# Shaping a nanobody against peptide methionine sulfoxide reductase

A leucine on a β-strand of peptide methionine sulfoxide reductase from Alphaproteobacteria offers a binder two things at once: a nonpolar side chain to lean against and a backbone to hydrogen-bond with. The starting nanobody reaches it with CDR3, its third binding loop.

Target sequence: MSDRVEAFLAGLGRLPKGYSEGNHAGRRYGVTLAGSGDGRRRWLYAEELGGSGRISCNIYLDREGKALLRPCEMPLDKVIDFVLGFRAG

Starting nanobody: EVQLVESGGGLVQPGRSLTLSCAASGFTVSTNVMGWYRQAPGKQRELVALIGAEFTLYADSVKGRFTISRDNAKNSIYLQMNSLRPEDTALYYCAKLGYRVTDEIVISAKYWGQGTQVTVSS

All structures here are modeled, and every verdict on binding is a prediction from a computed interface score, not a measurement. Numbering is sequential along each chain and follows no antibody scheme. Each mutant is made from the best design so far, and residues belong to the nanobody unless marked as the target's.

## 1. D103P

D103P is disfavored by the calculation. D103 in CDR3 only grazes target P71 and L76, and the mutant cannot be placed reliably. With so little contact at stake, proline's restriction of the backbone is a plausible cause.

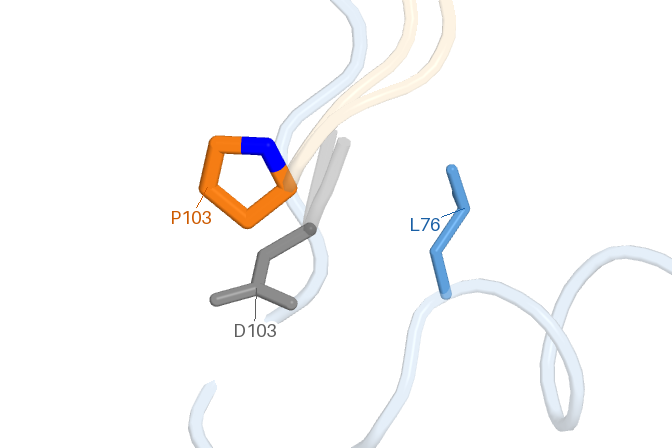
D103P beside target L76, with the old side chain gray, the new one orange and the target blue. The close-ups each come from a single predicted structure, whose polar contacts are dashed; the discussion ignores those that don't recur across predictions.

## 2. I105Y

I105Y brings a large predicted loss. I105 nestles among target V5, F8, L69 and L76 and forms a backbone hydrogen bond with target L69, the strand leucine. The mutant has no dependable pose, suggesting that tyrosine is too bulky or polar for this hydrophobic pocket.

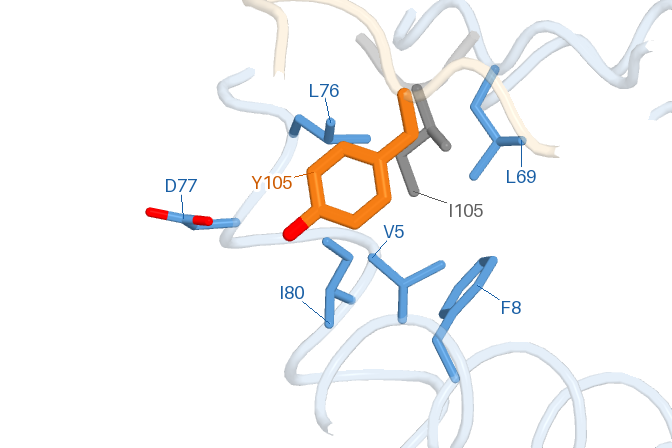
I105Y among target V5, F8, L69 and L76.

## 3. Y99F, E104D and I105Y

This triple mutant is expected to be a far weaker binder. Besides repeating I105Y, it alters Y99, which rests on target V5, and shortens E104, which forms a salt bridge with target R70. Its placement is uncertain, and I105Y alone could account for the loss.

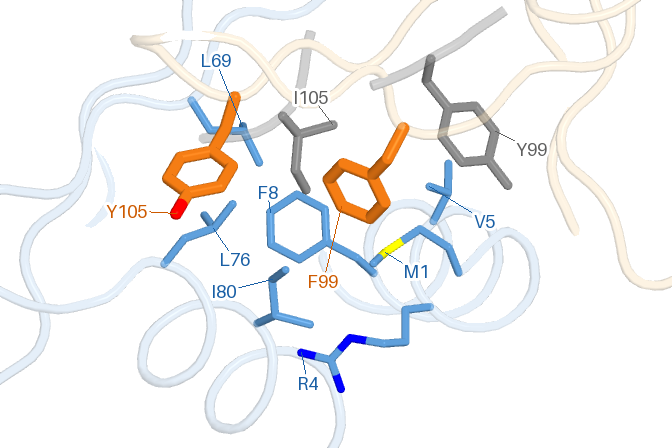
I105Y and Y99F near target M1, V5, F8, L69 and L76.

## 4. S108F

S108F is predicted to boost binding and is carried forward. Both side chains touch target K66, and a ring may cover more of the lysine's hydrocarbon stem. Framework residue L47 loses contact with target L61, however, so the contacts offer only a partial explanation.

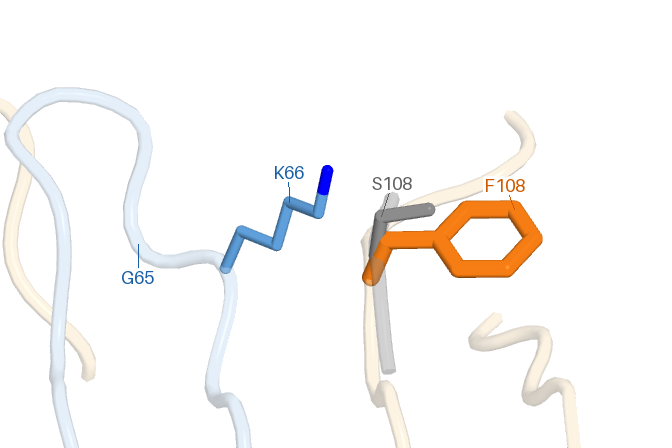
S108F beside target G65 and K66.

## 5. I107L

I107L is inferior by the score. Leucine retains the contacts with target L9 and L69 and the backbone hydrogen bond to target A67. Elsewhere, L47 regains target L61 while R45 loses a backbone bond to target R63. The altered branching may seat the framework differently.

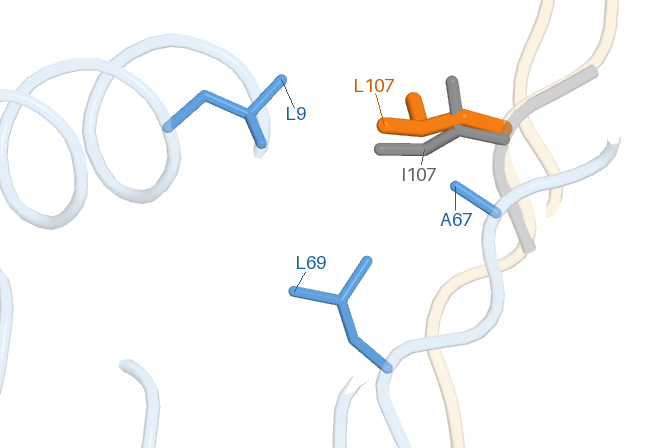
I107L with target L9, A67 and L69.

## 6. E104M, V106A and I107R

The calculation strongly disfavors this combination. It removes the charge paired with target R70, trims the valine against target K66 and introduces a charge where isoleucine meets target L9 and L69. Any of these could hurt, and no reliable pose emerges.

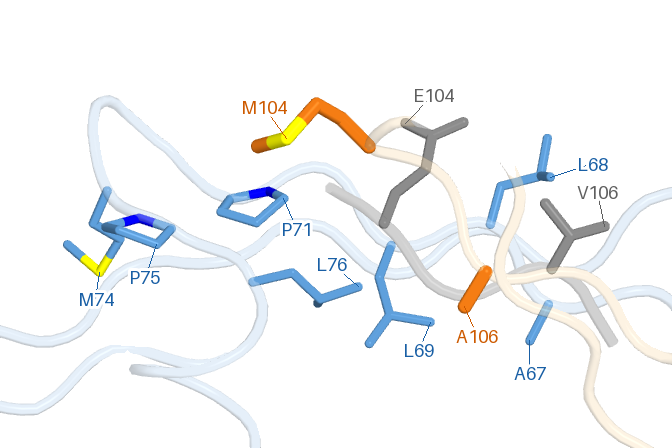
E104M and V106A near target A67, L68, L69 and P71.

## 7. V33R, T102Y and V106I

Together, these mutations are predicted to diminish binding. R33 in CDR1 turns a contact with target E6 into a salt bridge, I106 adds target L68, and position 102 still only brushes target L76. R45 loses its backbone bond to target R63, but the contacts do not clearly explain the result.

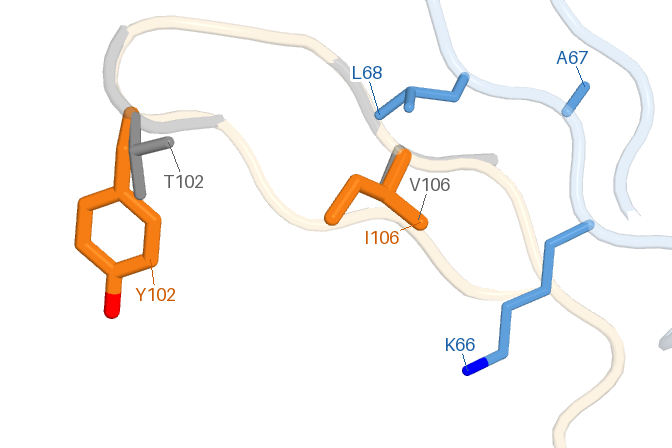
V106I and T102Y with target K66, A67 and L68.

## 8. V101Y and I107F

This pair leaves predicted binding about the same and is not kept. Y101 reaches beyond target M1 to V5, L76 and I80 and hydrogen-bonds to target D77. F107 keeps its backbone bond but leaves target L69 for A67 and L68. The nanobody shifts and loses contacts at V33, Y37 and Q44, perhaps canceling the gains.

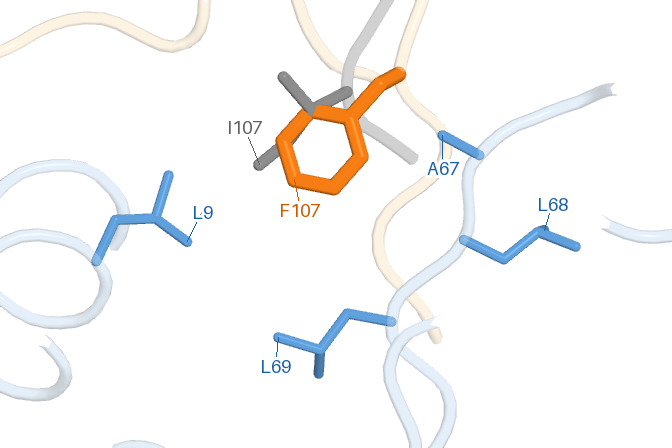
I107F with target L9, A67, L68 and L69.

## 9. E54G, D103T and I107L

This mutant is favored by the calculation and becomes the best design so far. E54 in CDR2 has no stable partner, whereas G54 lies lightly against target L12, G13 and L33. T103 remains peripheral, and L107 holds target A67 and L69 but leaves target L9.

The nanobody repositions, giving up contacts at V33, Y37 and Q44 while A53 meets target A10 and F55 meets target L12. Since I107L alone is a predicted loss, its companions appear to matter. Glycine may let CDR2 settle closer, although this mutant does not isolate it.

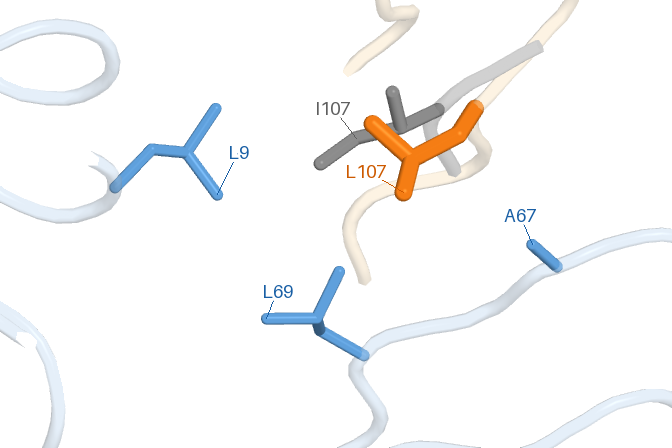
I107L in the triple mutant, with target L9, A67 and L69.

## 10. Y58K and I105R

A large predicted loss follows from Y58K with I105R. Y58 forms a backbone bond with target G39, and I105 occupies the pocket of target F8, L69 and L76. No trustworthy pose results. The cost of burying arginine is a likely cause, though Y58K may contribute.

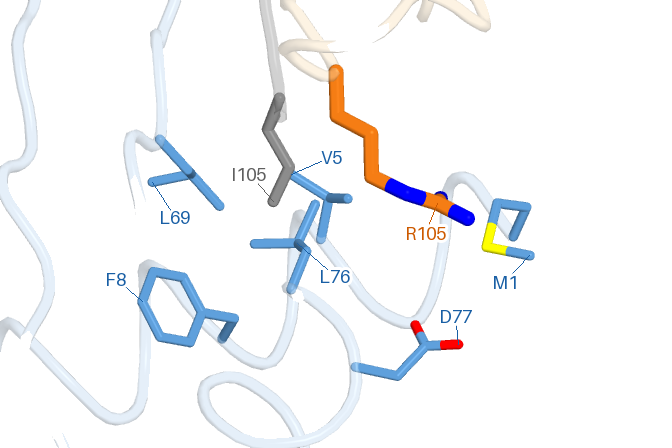
I105R near target V5, F8, L69 and L76.

## 11. T56K

T56K is neutral by the score and is not retained. Threonine's hydrogen bond to target R42 disappears, and lysine only skims target G39 and R42. The G54 backbone bonds to that arginine instead, possibly compensating.

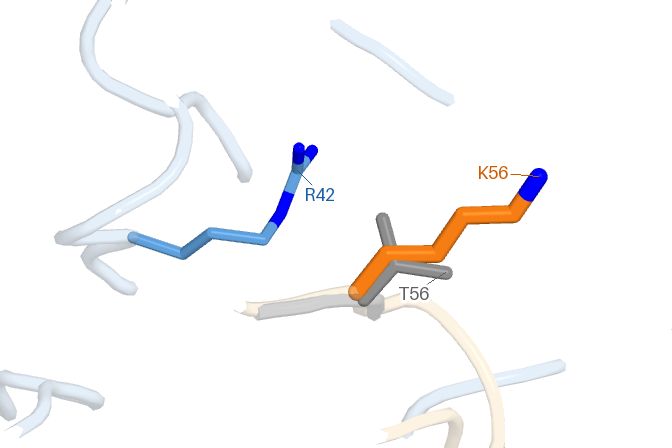
T56K beside target R42.

## 12. A53R, V101S and T103S

This mutant is far inferior by the score. R53 trades alanine's contact with target A10 for salt bridges to target D3 and E6, S101 loosens from target V5, and S103 stays peripheral. F55 also loses target L12. The new charge pairs apparently cannot repay the lost nonpolar packing.

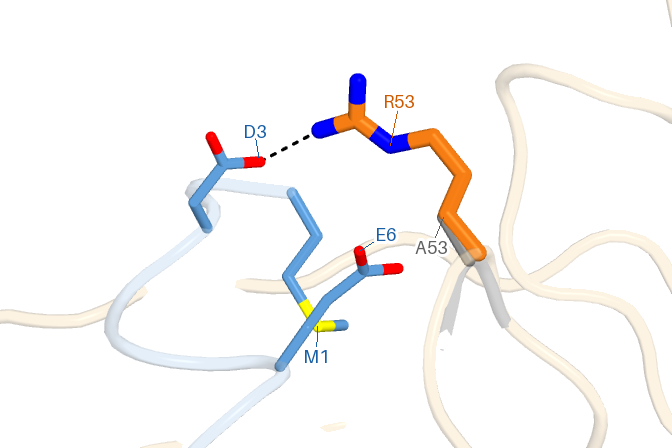
A53R near target M1, D3 and E6, with the old binder overlaid on the new pose.

## 13. G54R and F55L

These CDR2 mutations are predicted to diminish binding sharply. The pose moves as R54 pairs with target D3, and position 55 leaves target L12, R42 and I59 for the target's helical E6, L9 and A10. T56 and L57 lose target R42 and R41, respectively, suggesting that CDR2 is drawn away from the strands.

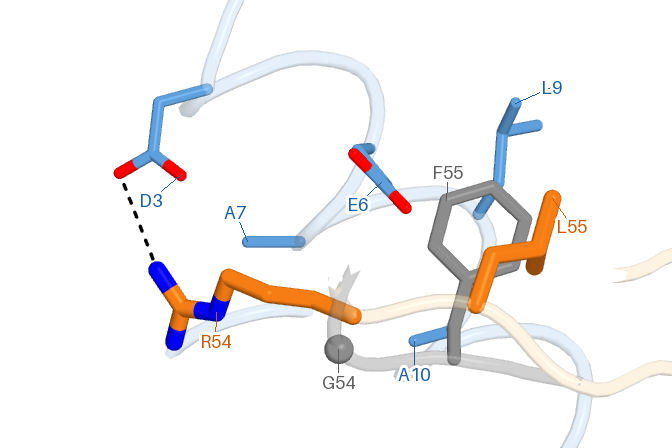
F55L and G54R near target D3, E6, L9 and A10, with the old binder overlaid on the new pose.

## 14. G52A and F108T

The pair yields a predicted gain, and both mutations are carried forward. Neither position touches the target steadily, before or after, so F108 has already lost its earlier contact. F55 now reaches target L69. An indirect effect on loop shape is plausible, but neither mutation can be credited alone.

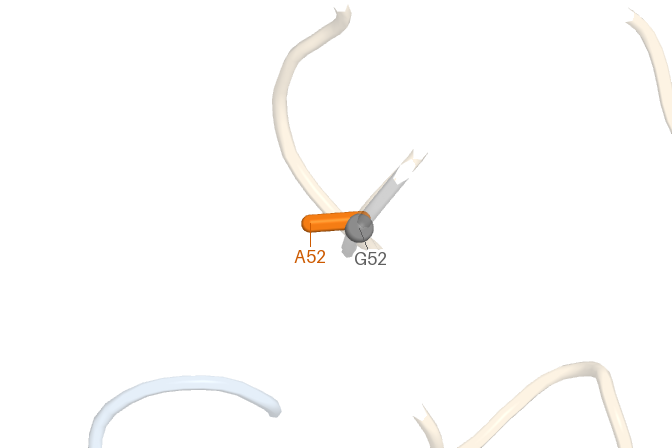
G52A, with no target residue close enough to draw.

## 15. L57Q

The L57Q mutant is expected to be a much weaker binder. L57 in CDR2 spans target R41, I59, Y60 and L61, and glutamine keeps only the last. Y58 also loses its backbone bond to target G39. A polar amide seems poorly suited to this largely nonpolar strand surface.

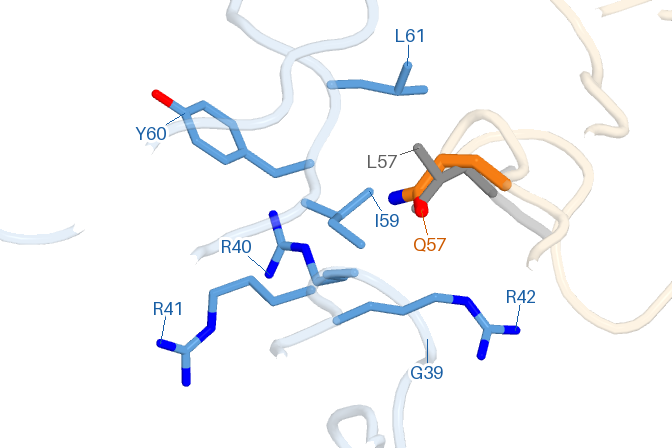
L57Q with target G39, R41, I59, Y60 and L61.

## 16. F55L and V106T

This pair is strongly disfavored by the calculation. F55 bridges target L12, R42, I59 and L69, whereas leucine scarcely reaches target L9 and R42. T106 preserves valine's contacts with target K66 and L68. The missing ring is therefore the likelier cause, although it is not isolated.

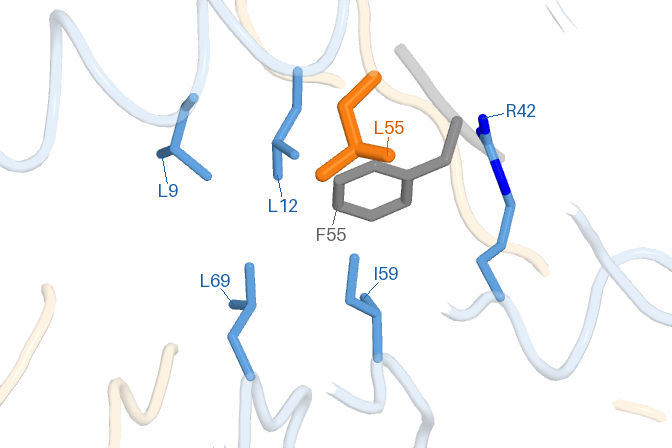
F55L with target L9, L12, R42, I59 and L69.

## 17. T103D

Restoring aspartate makes little predicted difference, so T103 stays. Both residues merely graze target P71 and L76. This suggests that D103T contributes little to mutant 9 and points indirectly to E54G.

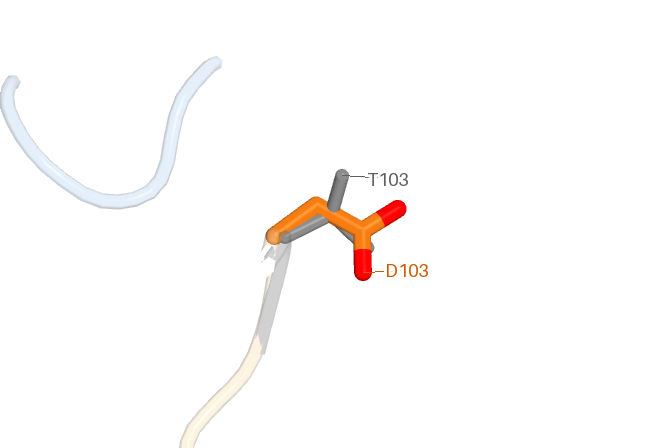
T103D, with no target residue near enough to show.

## 18. Y99T

Y99T is roughly equivalent by the score and is not adopted. Threonine keeps target V5 but gives up contacts with target S2 and E6, including a hydrogen bond to the serine's backbone. Those interactions appear to add little.

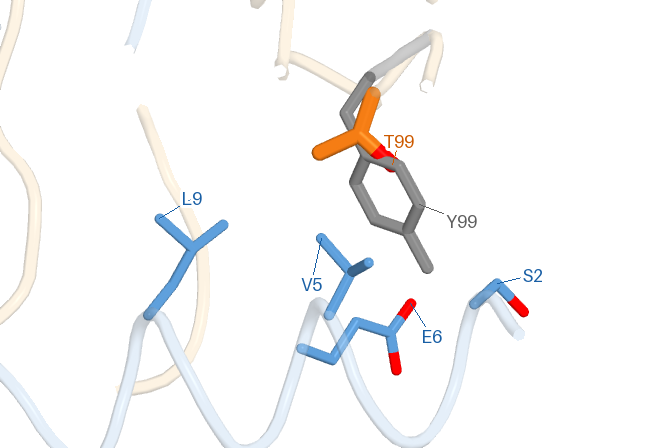
Y99T near target S2, V5, E6 and L9.

## 19. G54D

G54D produces a large predicted loss. Aspartate presses against target G13, which glycine only brushes, while F55 loses target L69 and Y58 loses its bond to target G39. A side chain of this size probably crowds the helix and displaces CDR2, consistent with the poorer predictions for designs carrying glutamate or arginine here.

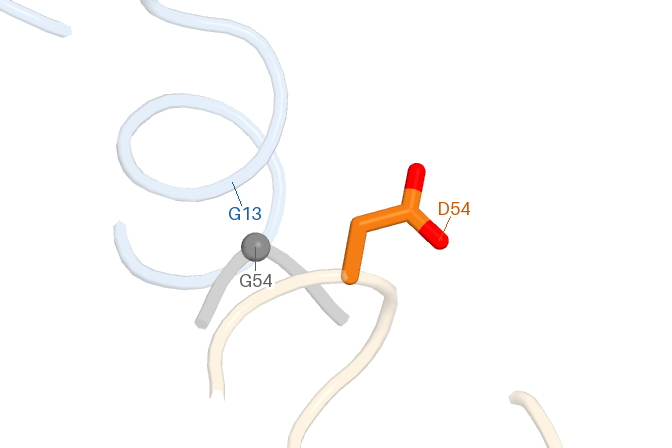
G54D beside target G13, with the old binder overlaid on the new pose.

## The final design

Mutant 14 is the overall best and is expected to be a far stronger binder than the start, with a confidently modeled interface. It carries G52A, E54G, D103T, I107L and S108T.

Final sequence: EVQLVESGGGLVQPGRSLTLSCAASGFTVSTNVMGWYRQAPGKQRELVALIAAGFTLYADSVKGRFTISRDNAKNSIYLQMNSLRPEDTALYYCAKLGYRVTTEIVLTAKYWGQGTQVTVSS

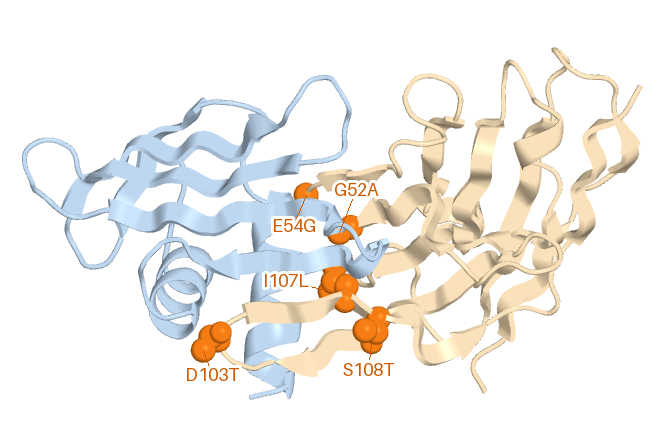
The final complex, with the target pale blue, the binder pale orange and side chains that differ from the start as orange spheres.

## What this target wants

The predictions favor two hydrophobic grips that meet at target L69. In CDR3, aliphatic I105 fills the pocket of target V5, F8, L69 and L76, while I105 and L107 form backbone bonds with target L69 and A67. Position 107 stays nonpolar, its preferred shape apparently depending on context, and acidic E104 pairs with target R70. In CDR2, the favored arrangement is glycine at 54, an aromatic ring at 55 and leucine at 57, supported by the Y58 backbone bond and a salt bridge from framework D60 to target R40.

Positions 56, 99 and 103 tolerate some change. The calculations argue against proline at 103, tyrosine or charge at 105, a polar amide at 57, charged side chains at 54, and salt bridges to the target's first helix gained at the expense of nonpolar packing.